# Fitting a helical minibinder to a Single Cache domain

How does a binder cover a hydrophobic patch that sits among charged and polar side chains? This is the problem posed by the target, a Single Cache domain-containing protein from Pseudomonadota, whose site mixes aromatic and aliphatic residues with lysines and aspartates.

Target sequence: MNLLRRLILIGACSAAMGAASAADPARGTKDEAKALAEAAAAHVNKVGSEQAFKDFADAKWHPKDMYVFAQSMDGVMIYHGANEKLVGKNFNDVKDSTGKEFNKEMIAAARKGAGWVDYQWVHPATKKIEDKTSYVVRINKPEGFVGVGIYR

Starting binder, 72 residues: MSKKYSFDEVYEILKELKKKAKGEAREKYMTLIMWLLEGEAKIAIEEIEEIDDSIMSEEDLELLYDAFSSLL

Here is the predicted structure of the unmutated complex.
Amino acid sequence: MNLLRRLILIGACSAAMGAASAADPARGTKDEAKALAEAAAAHVNKVGSEQAFKDFADAKWHPKDMYVFAQSMDGVMIYHGANEKLVGKNFNDVKDSTGKEFNKEMIAAARKGAGWVDYQWVHPATKKIEDKTSYVVRINKPEGFVGVGIYR
Amino acid sequence: MSKKYSFDEVYEILKELKKKAKGEAREKYMTLIMWLLEGEAKIAIEEIEEIDDSIMSEEDLELLYDAFSSLL
């Protein structure tokens, strides 16, 4: 009797700890980010960027802490799922905290079709510089790429 | 007259301040640039309010406070 109630309380505490992590969105995995980026690129190629960027506002394109972004091959942001004020800004010369020109690496990976780019960036929930990685996938209309980033 | 700053103006201000800065001030400007690029103006303001005037001048702190407040 008392041991079973203790196990239930431990289970409830574990569920509460899991619910506490739900106050900060769960982090996406590399497999999930790659799958989302590939699906986003396929969607852009299927319906065109104008319609795809409207569709990306739907919650299914924002699983966990992930969102889609898109750029031209010149590094100009053409869609951003988290901050529309970035649209029209050129990211080609942006550096991470180590001085890495990670956006140039994204463009290079996209020119090869797809790839991962690692960099260091601030995490909104922890307010600390953490390892971030983005999977980028080439798109054709317009010529550019989509990407999905995750914190490791 | 309080000036309103655009995203581009805030970015340029931060790049110029970072370019001239050394040590801890440079690290703080770098972090503020990242908050700008994440769209986290509120977090940036909270950090500015906690920065000691031994790290950055009061004039620069007031400038940055006004700049990020324009983006709320």
């Amino acid at each position: 009797m008392n041991l079973l109630r203790r196990l239930i309380l431990i289970g409830a505490c574990s569920a509460a700890m899991g619910a506490a992590s739900a106050a900060d969105p769960a982090r996406g995995t590399k497999d999930e980010a790659k799958a989302l980026a590939e699906a986003a690129a396929a969607h852009v190629n299927k319906v065109g960027s104008e319609q795809a960027f409207k569709d990306f506002a739907d919650a299914k394109w924002h699983p966990k802490d992930m969102y889609v972004f898109a750029q031209s091959m010149d590094g100009v942001m053409i869609y951003h799922g988290a901050n529309e004020k970035l649209v029209g800004k050129n990211f080609n010369d942006v550096k991470d905290s180590t001085g890495k020109e990670f956006n140039k690496e994204m463009i290079a990976a996209a020119r090869k079709g797809a790839g991962w780019v690692d960099y260091q960036w601030v995490h909104p929930a922890t307010k600390k510089i953490e390892d971030k990685t983005s999977y980028v996938v080439r798109i054709n209309k317009p010529e550019g790429f989509v990407g999905v980033g995750i914190y490791r | 007259m309080s000036k309103k700053y655009s995203f581009d103006e805030v970015y340029e201000i931060l790049k110029e301040l970072k370019k001239k800065a050394k040590g801890e001030a440079r690290e703080k400007y770098m972090t503020l640039i990242m908050w700008l690029l994440e769209g986290e103006a509120k977090i940036a303001i909270e950090e500015i309010e906690e920065i000691d005037d031994s790290i950055m001048s009061e004039e620069d702190l007031e400038l940055l406070y006004d700049a990020f407040s324009s983006l709320l």

All structures and outcomes here are computed, not measured, so real binding may differ. Each round makes one substitution in the parent, the best design so far, and only a variant that ranks higher replaces it.

## The margins of the contact

What does Leu36→Gln do in the binder's helix 2? The modelled interface deteriorates sharply. Leu36 has no consistent target contact, yet the variant cannot be placed reliably. The leucine may support the binder's own fold in a way that a polar amide cannot.

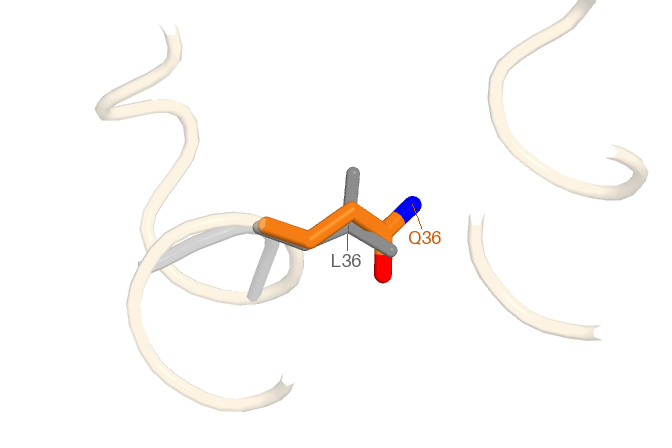
Leu36→Gln is overlaid on the parent, with the old side chain gray and the new one orange; target residues, blue in close-ups, are too distant to appear. Dashes in these pictures mark polar contacts in a single prediction; the discussion ignores those that don't recur across predictions.

How does Ile43→Glu fare in helix 3? It ranks far lower. Ile43 rests against target Lys127, and with glutamate the binding arrangement becomes uncertain. Although an acid could pair with lysine, this spot seems to need nonpolar contact, perhaps with the lysine's hydrocarbon stem.

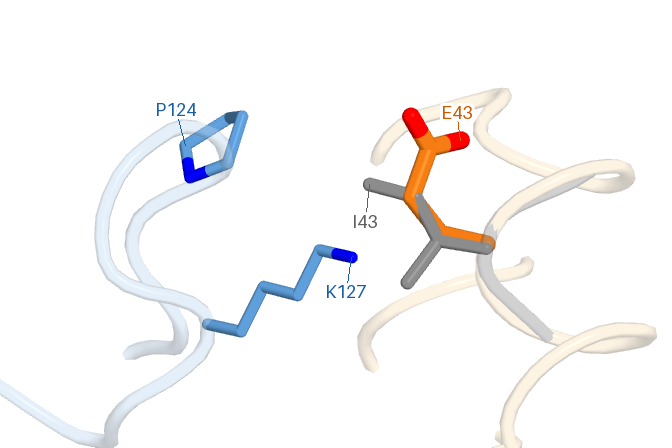
Ile43→Glu is overlaid on the parent beside target Pro124 and Lys127.

What follows from Tyr11→Met in helix 1? The predicted effect is negative. Tyr11 only grazes target Val94, but the methionine variant has no dependable placement. So light a contact does not explain the loss.

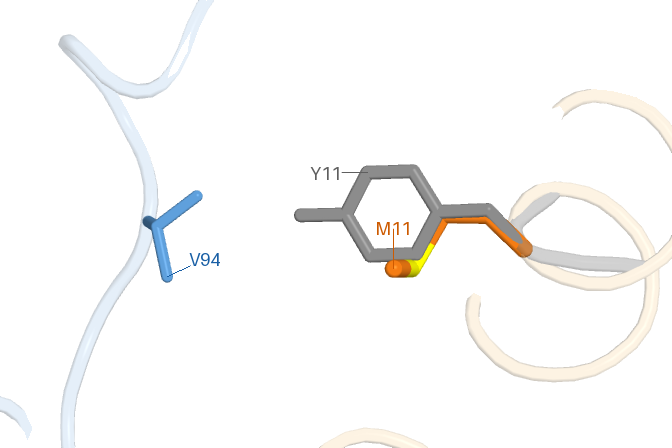
Tyr11→Met is overlaid on the parent near target Val94.

## Helix 2 and the patch around target Trp121

What happens with Met34→Val? It is expected to reduce affinity greatly. Met34 spreads across target Ser97, Trp121, Val122 and Ile129, whereas valine yields no trustworthy complex. A short, branched side chain probably cannot span this surface, and it also suits a helix less well.

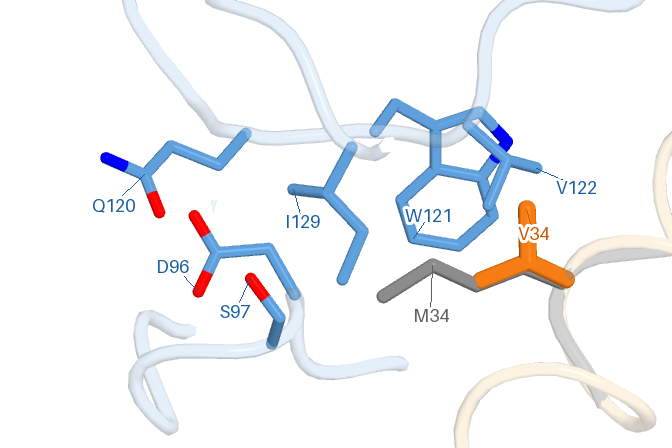
Met34→Val is overlaid on the parent among target Ser97, Trp121, Val122 and Ile129.

How does Glu38→Asp compare with the parent? It ranks lower. Aspartate keeps the hydrogen bond to target Trp121 but loses the packing against it and the salt bridge to target Lys132, plausibly because it is one carbon shorter. New contacts elsewhere, with target Asp96 and Asn83, do not compensate.

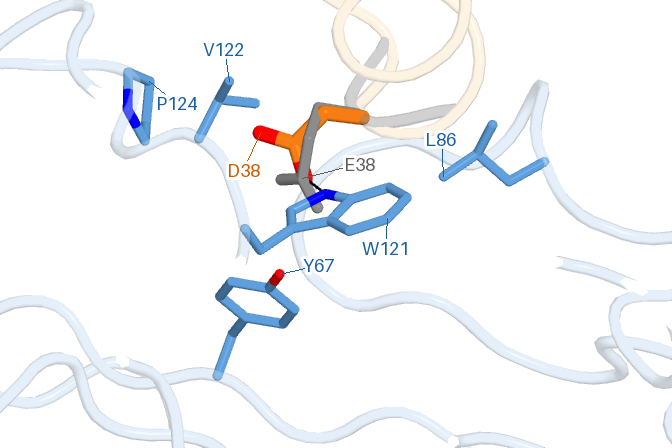
Glu38→Asp appears with target Tyr67, Leu86, Trp121, Val122 and Pro124.

What about Leu37→Ser? The modelled interaction gets much weaker. Leu37 nestles against target Phe91, Val94 and Trp121, and with serine the binder's position is unresolved. A small polar residue presumably leaves this hydrophobic cluster uncovered.

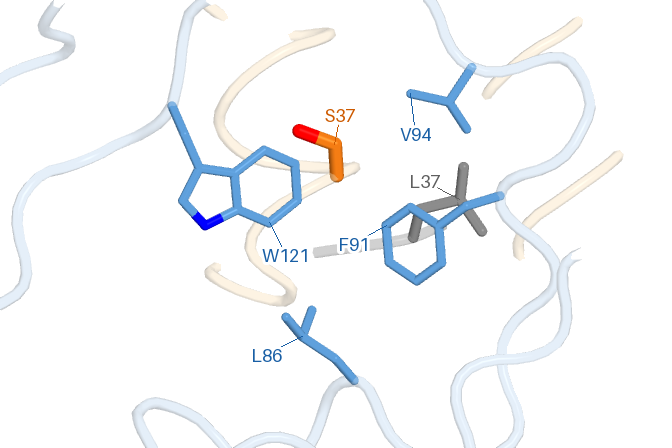
Leu37→Ser faces target Leu86, Phe91, Val94 and Trp121.

Where does Thr31→Ile lead? The modelled interface improves, and this variant becomes the parent. Threonine brushes target Val122, while isoleucine also brushes Ile129, and its nonpolar side chain may suit these neighbours better. Elsewhere, the backbone of binder Gly39 gains a hydrogen bond to target Asn83, and binder Asp8 loses its salt bridge to target Lys89.

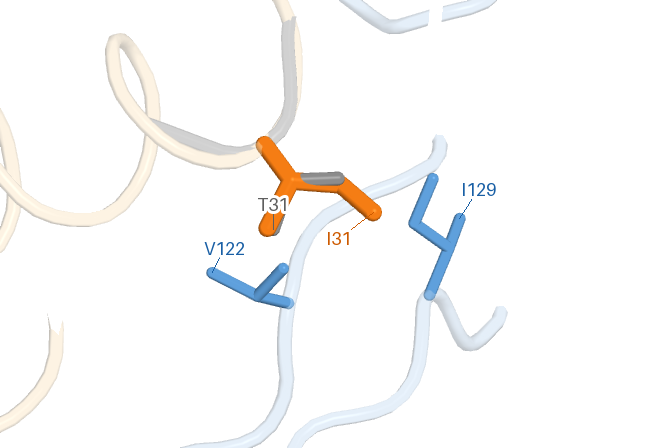
Thr31→Ile is shown beside target Val122 and Ile129.

What comes of Met34→Phe? The predicted effect is strongly negative. Phenylalanine retains methionine's partners and adds target Asp96, so the contacts alone do not explain it. Together with the valine round, this suggests a need for a flexible, unbranched chain.

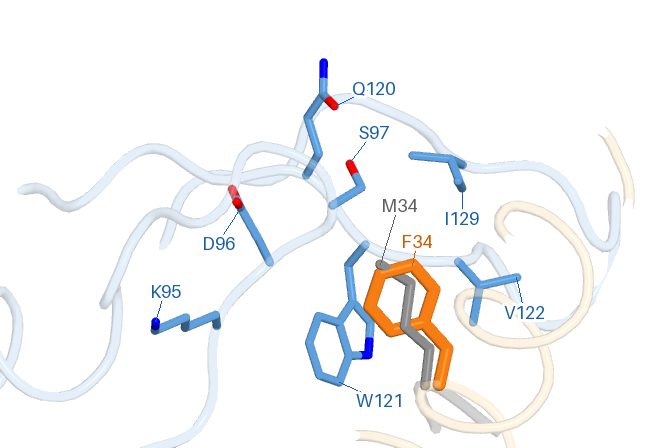
Met34→Phe sits among target Asp96, Ser97, Trp121, Val122 and Ile129.

## The flanking helices

Does Glu46→Asp in helix 3 matter? The ranking is essentially unchanged, so Glu46 stays. Target Lys127 loses both its salt bridge to this position and its contact with binder Ile43. Neither seems essential, so the earlier Ile43→Glu result may reflect the added charge more than a lost contact.

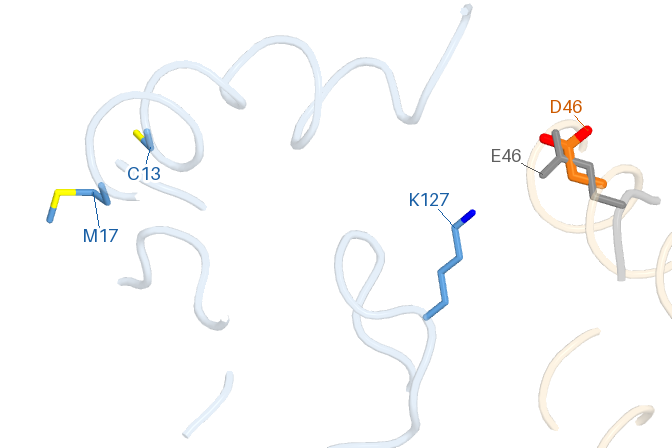
Glu46→Asp is drawn with target Cys13, Met17 and Lys127.

What does Tyr11→Trp do in helix 1? It is expected to enhance affinity and is carried forward. Tyrosine skims target Asp93 and Val94, whereas the larger indole lies against Lys89, Phe91 and Val94. That broader coverage may account for the gain, although other contacts rearrange too, including the return of binder Asp8's salt bridge.

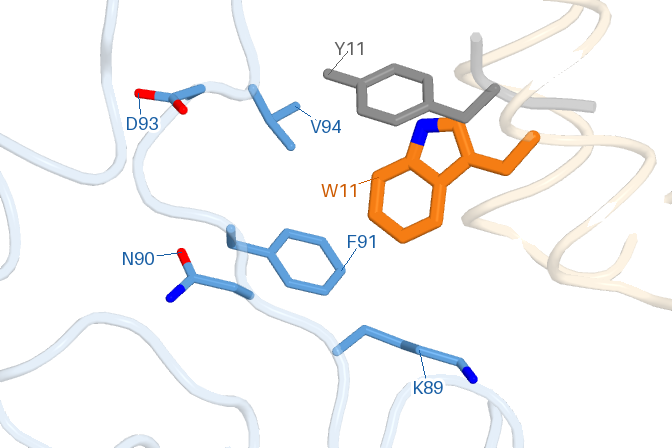
Tyr11→Trp appears near target Lys89, Phe91, Asp93 and Val94.

And Asp8→Ser, on the same helix? It ranks far lower. Serine removes the charge that pairs with target Lys89, and no reliable complex emerges. Yet the Thr31→Ile round improves while losing that bridge, so aspartate may also contribute through general charge balance or the binder's own structure.

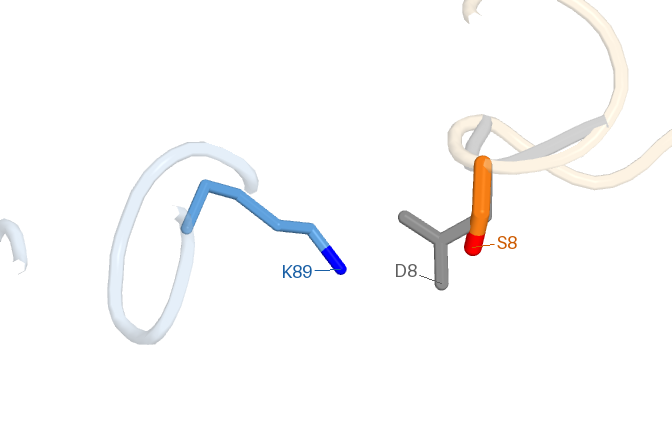
Asp8→Ser is overlaid on the parent opposite target Lys89.

## Polar and nonpolar contacts along helix 2

How does the design respond to Met30→Gln? The modelled interaction gets stronger, giving a new parent. Methionine's packing against target Ser97 gives way to a hydrogen bond with the backbone of target Lys95, suggesting that an amide suits this polar loop. The binder shifts, so its Leu37 gains contact with target Val94 while its Trp11 leaves target Phe91.

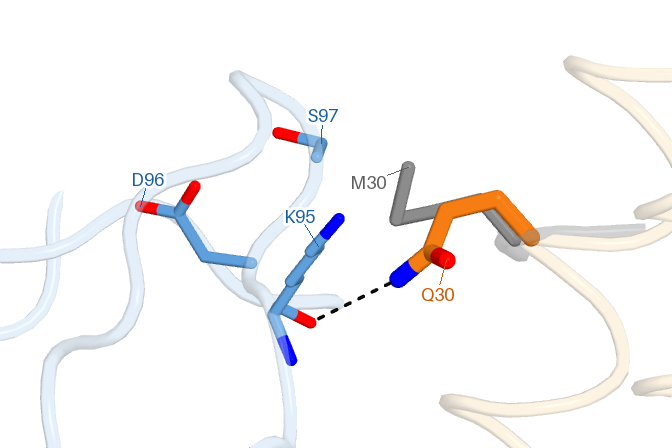
Met30→Gln lies alongside target Lys95, Asp96 and Ser97.

What is the effect of Leu37→Tyr? The modelled interface deteriorates. Tyrosine keeps leucine's contacts and adds target Leu86, while the binder moves and its Trp11 trades target Val94 for Phe91. One possible cost is placing a hydroxyl in hydrophobic surroundings.

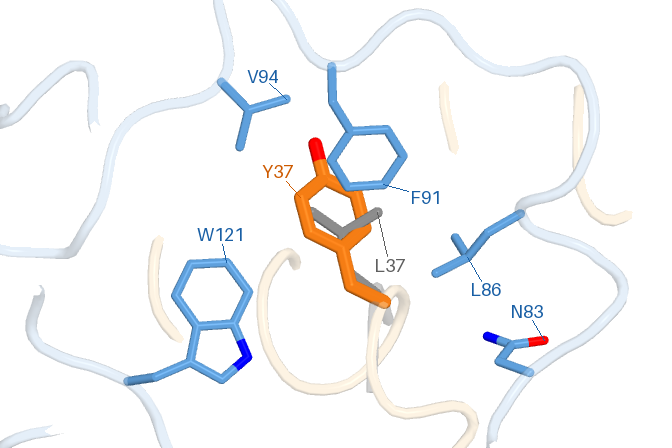
Leu37→Tyr is shown with target Asn83, Leu86, Phe91, Val94 and Trp121.

How does Glu38→Val turn out? It is expected to reduce affinity. In a shifted complex, valine touches target Trp121, Val122 and Ile129 but gives up the hydrogen bond to Trp121 and the bridge to Lys132. Taken with the aspartate round, this implies that both reach and polarity count.

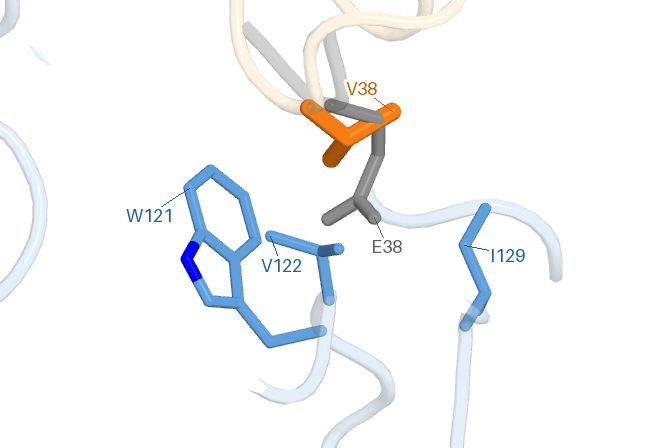
Glu38→Val appears beside target Trp121, Val122 and Ile129.

What happens with Leu37→Phe? The predicted effect is positive, and the substitution is kept. Phenylalanine meets the same target cluster of Phe91, Val94 and Trp121, perhaps filling it better without tyrosine's hydroxyl. As the binder shifts, its Gln30 gains a hydrogen bond to the target Asp96 backbone, and its Gly39 takes over the backbone bond to target Asn83. Helix 1 loses its contacts with target Lys85 and Leu86, along with its salt bridge.

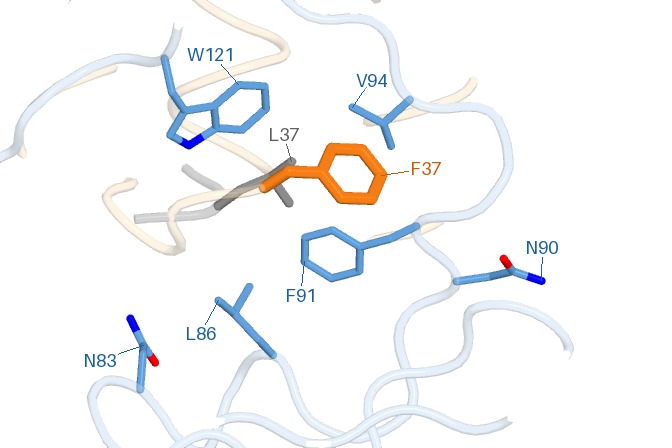
Leu37→Phe is drawn among target Asn83, Leu86, Phe91, Val94 and Trp121.

Where does Phe37→Met rank? It falls below the parent. Methionine reaches the same cluster plus target Leu86, and helix 1 recovers those contacts, but binder Gln30 loses target Asp96 and binder Met34 loses target Ile129. A rigid ring may seat helix 2 better than a flexible chain.

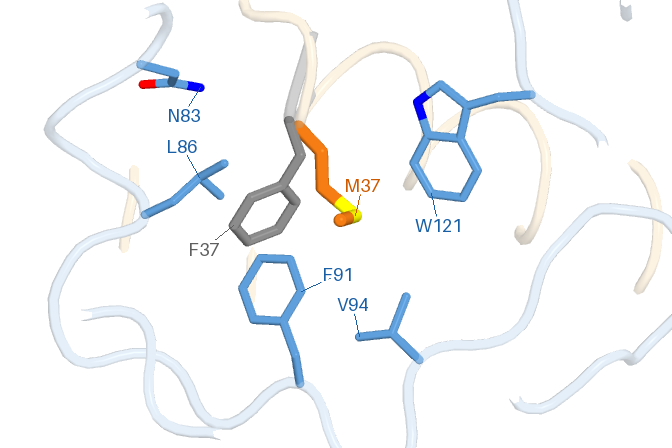
Phe37→Met faces target Asn83, Leu86, Phe91, Val94 and Trp121.

## The rim of the site

What does Glu40→Asp do in the loop after helix 2? The predicted effect is neutral, and the parent stands. Either acid only skims target Pro124, so length probably matters little here.

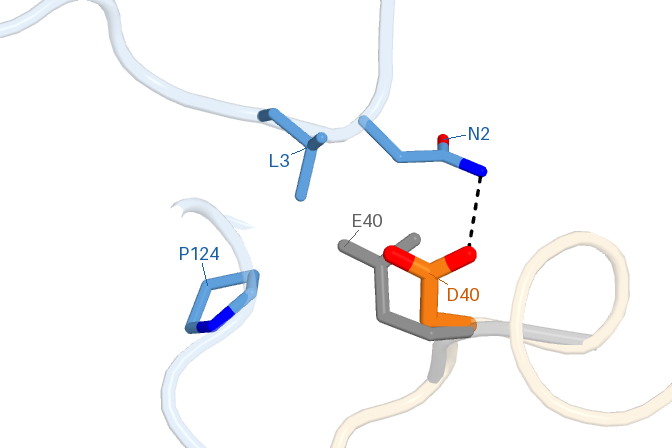
Glu40→Asp is shown with target Asn2, Leu3 and Pro124.

How does Trp11→Ile fare? The modelled interaction holds about level, and Trp11 remains. Tryptophan now leans only on target Val94, while isoleucine makes no lasting contact. The indole may matter less since the binder has shifted.

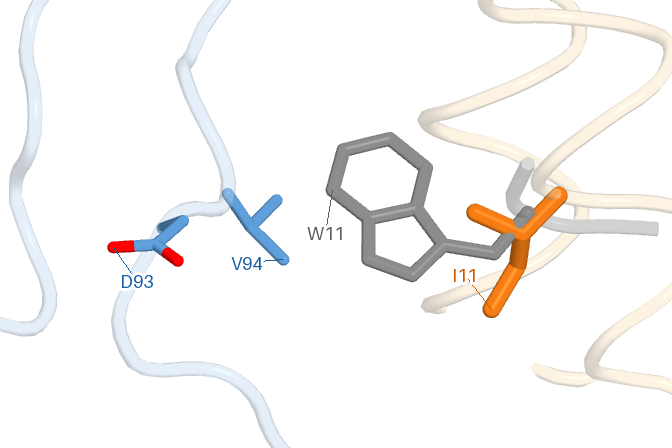
Trp11→Ile appears near target Asp93 and Val94.

## The whole interface

The best design combines Tyr11→Trp, Met30→Gln, Thr31→Ile and Leu37→Phe. It ranks far higher than the start, and its interface is predicted with confidence.

Final sequence: MSKKYSFDEVWEILKELKKKAKGEAREKYQILIMWLFEGEAKIAIEEIEEIDDSIMSEEDLELLYDAFSSLL

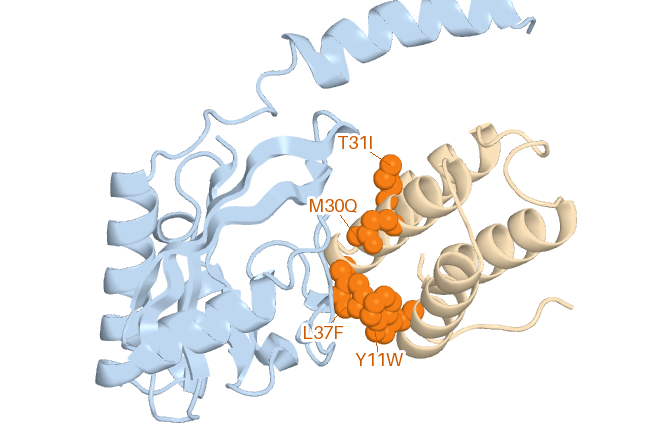
The final complex shows the target in pale blue and the binder in pale orange, with side chains that differ from the start as orange spheres.

What does this target want from a binder? The predictions favor a hydrophobic face on helix 2 with polar anchors at both ends. Binder Phe37 sets a nonpolar ring against target Phe91, Val94 and Trp121, while the binder's flexible Met34 and aliphatic Ile31 cover the surface around target Ile129. Binder Gln30 bonds to the target's loop backbone, and the long, polar Glu38 bonds to target Trp121. Binder Trp35 also lies against target Val122, His123, Pro124 and Lys127, though no round tests it.

On the binder's flanks, the predictions favor hydrophobic Leu36 and Ile43 and acidic Asp8. Position 11 accepts tryptophan or, in the final setting, isoleucine, and positions 40 and 46 accept either acid. The models disfavor valine or phenylalanine at 34, serine, tyrosine or methionine at 37, and shorter side chains at 38. Fit appears to count for more than added contacts, since several variants touch more of the target and still rank lower.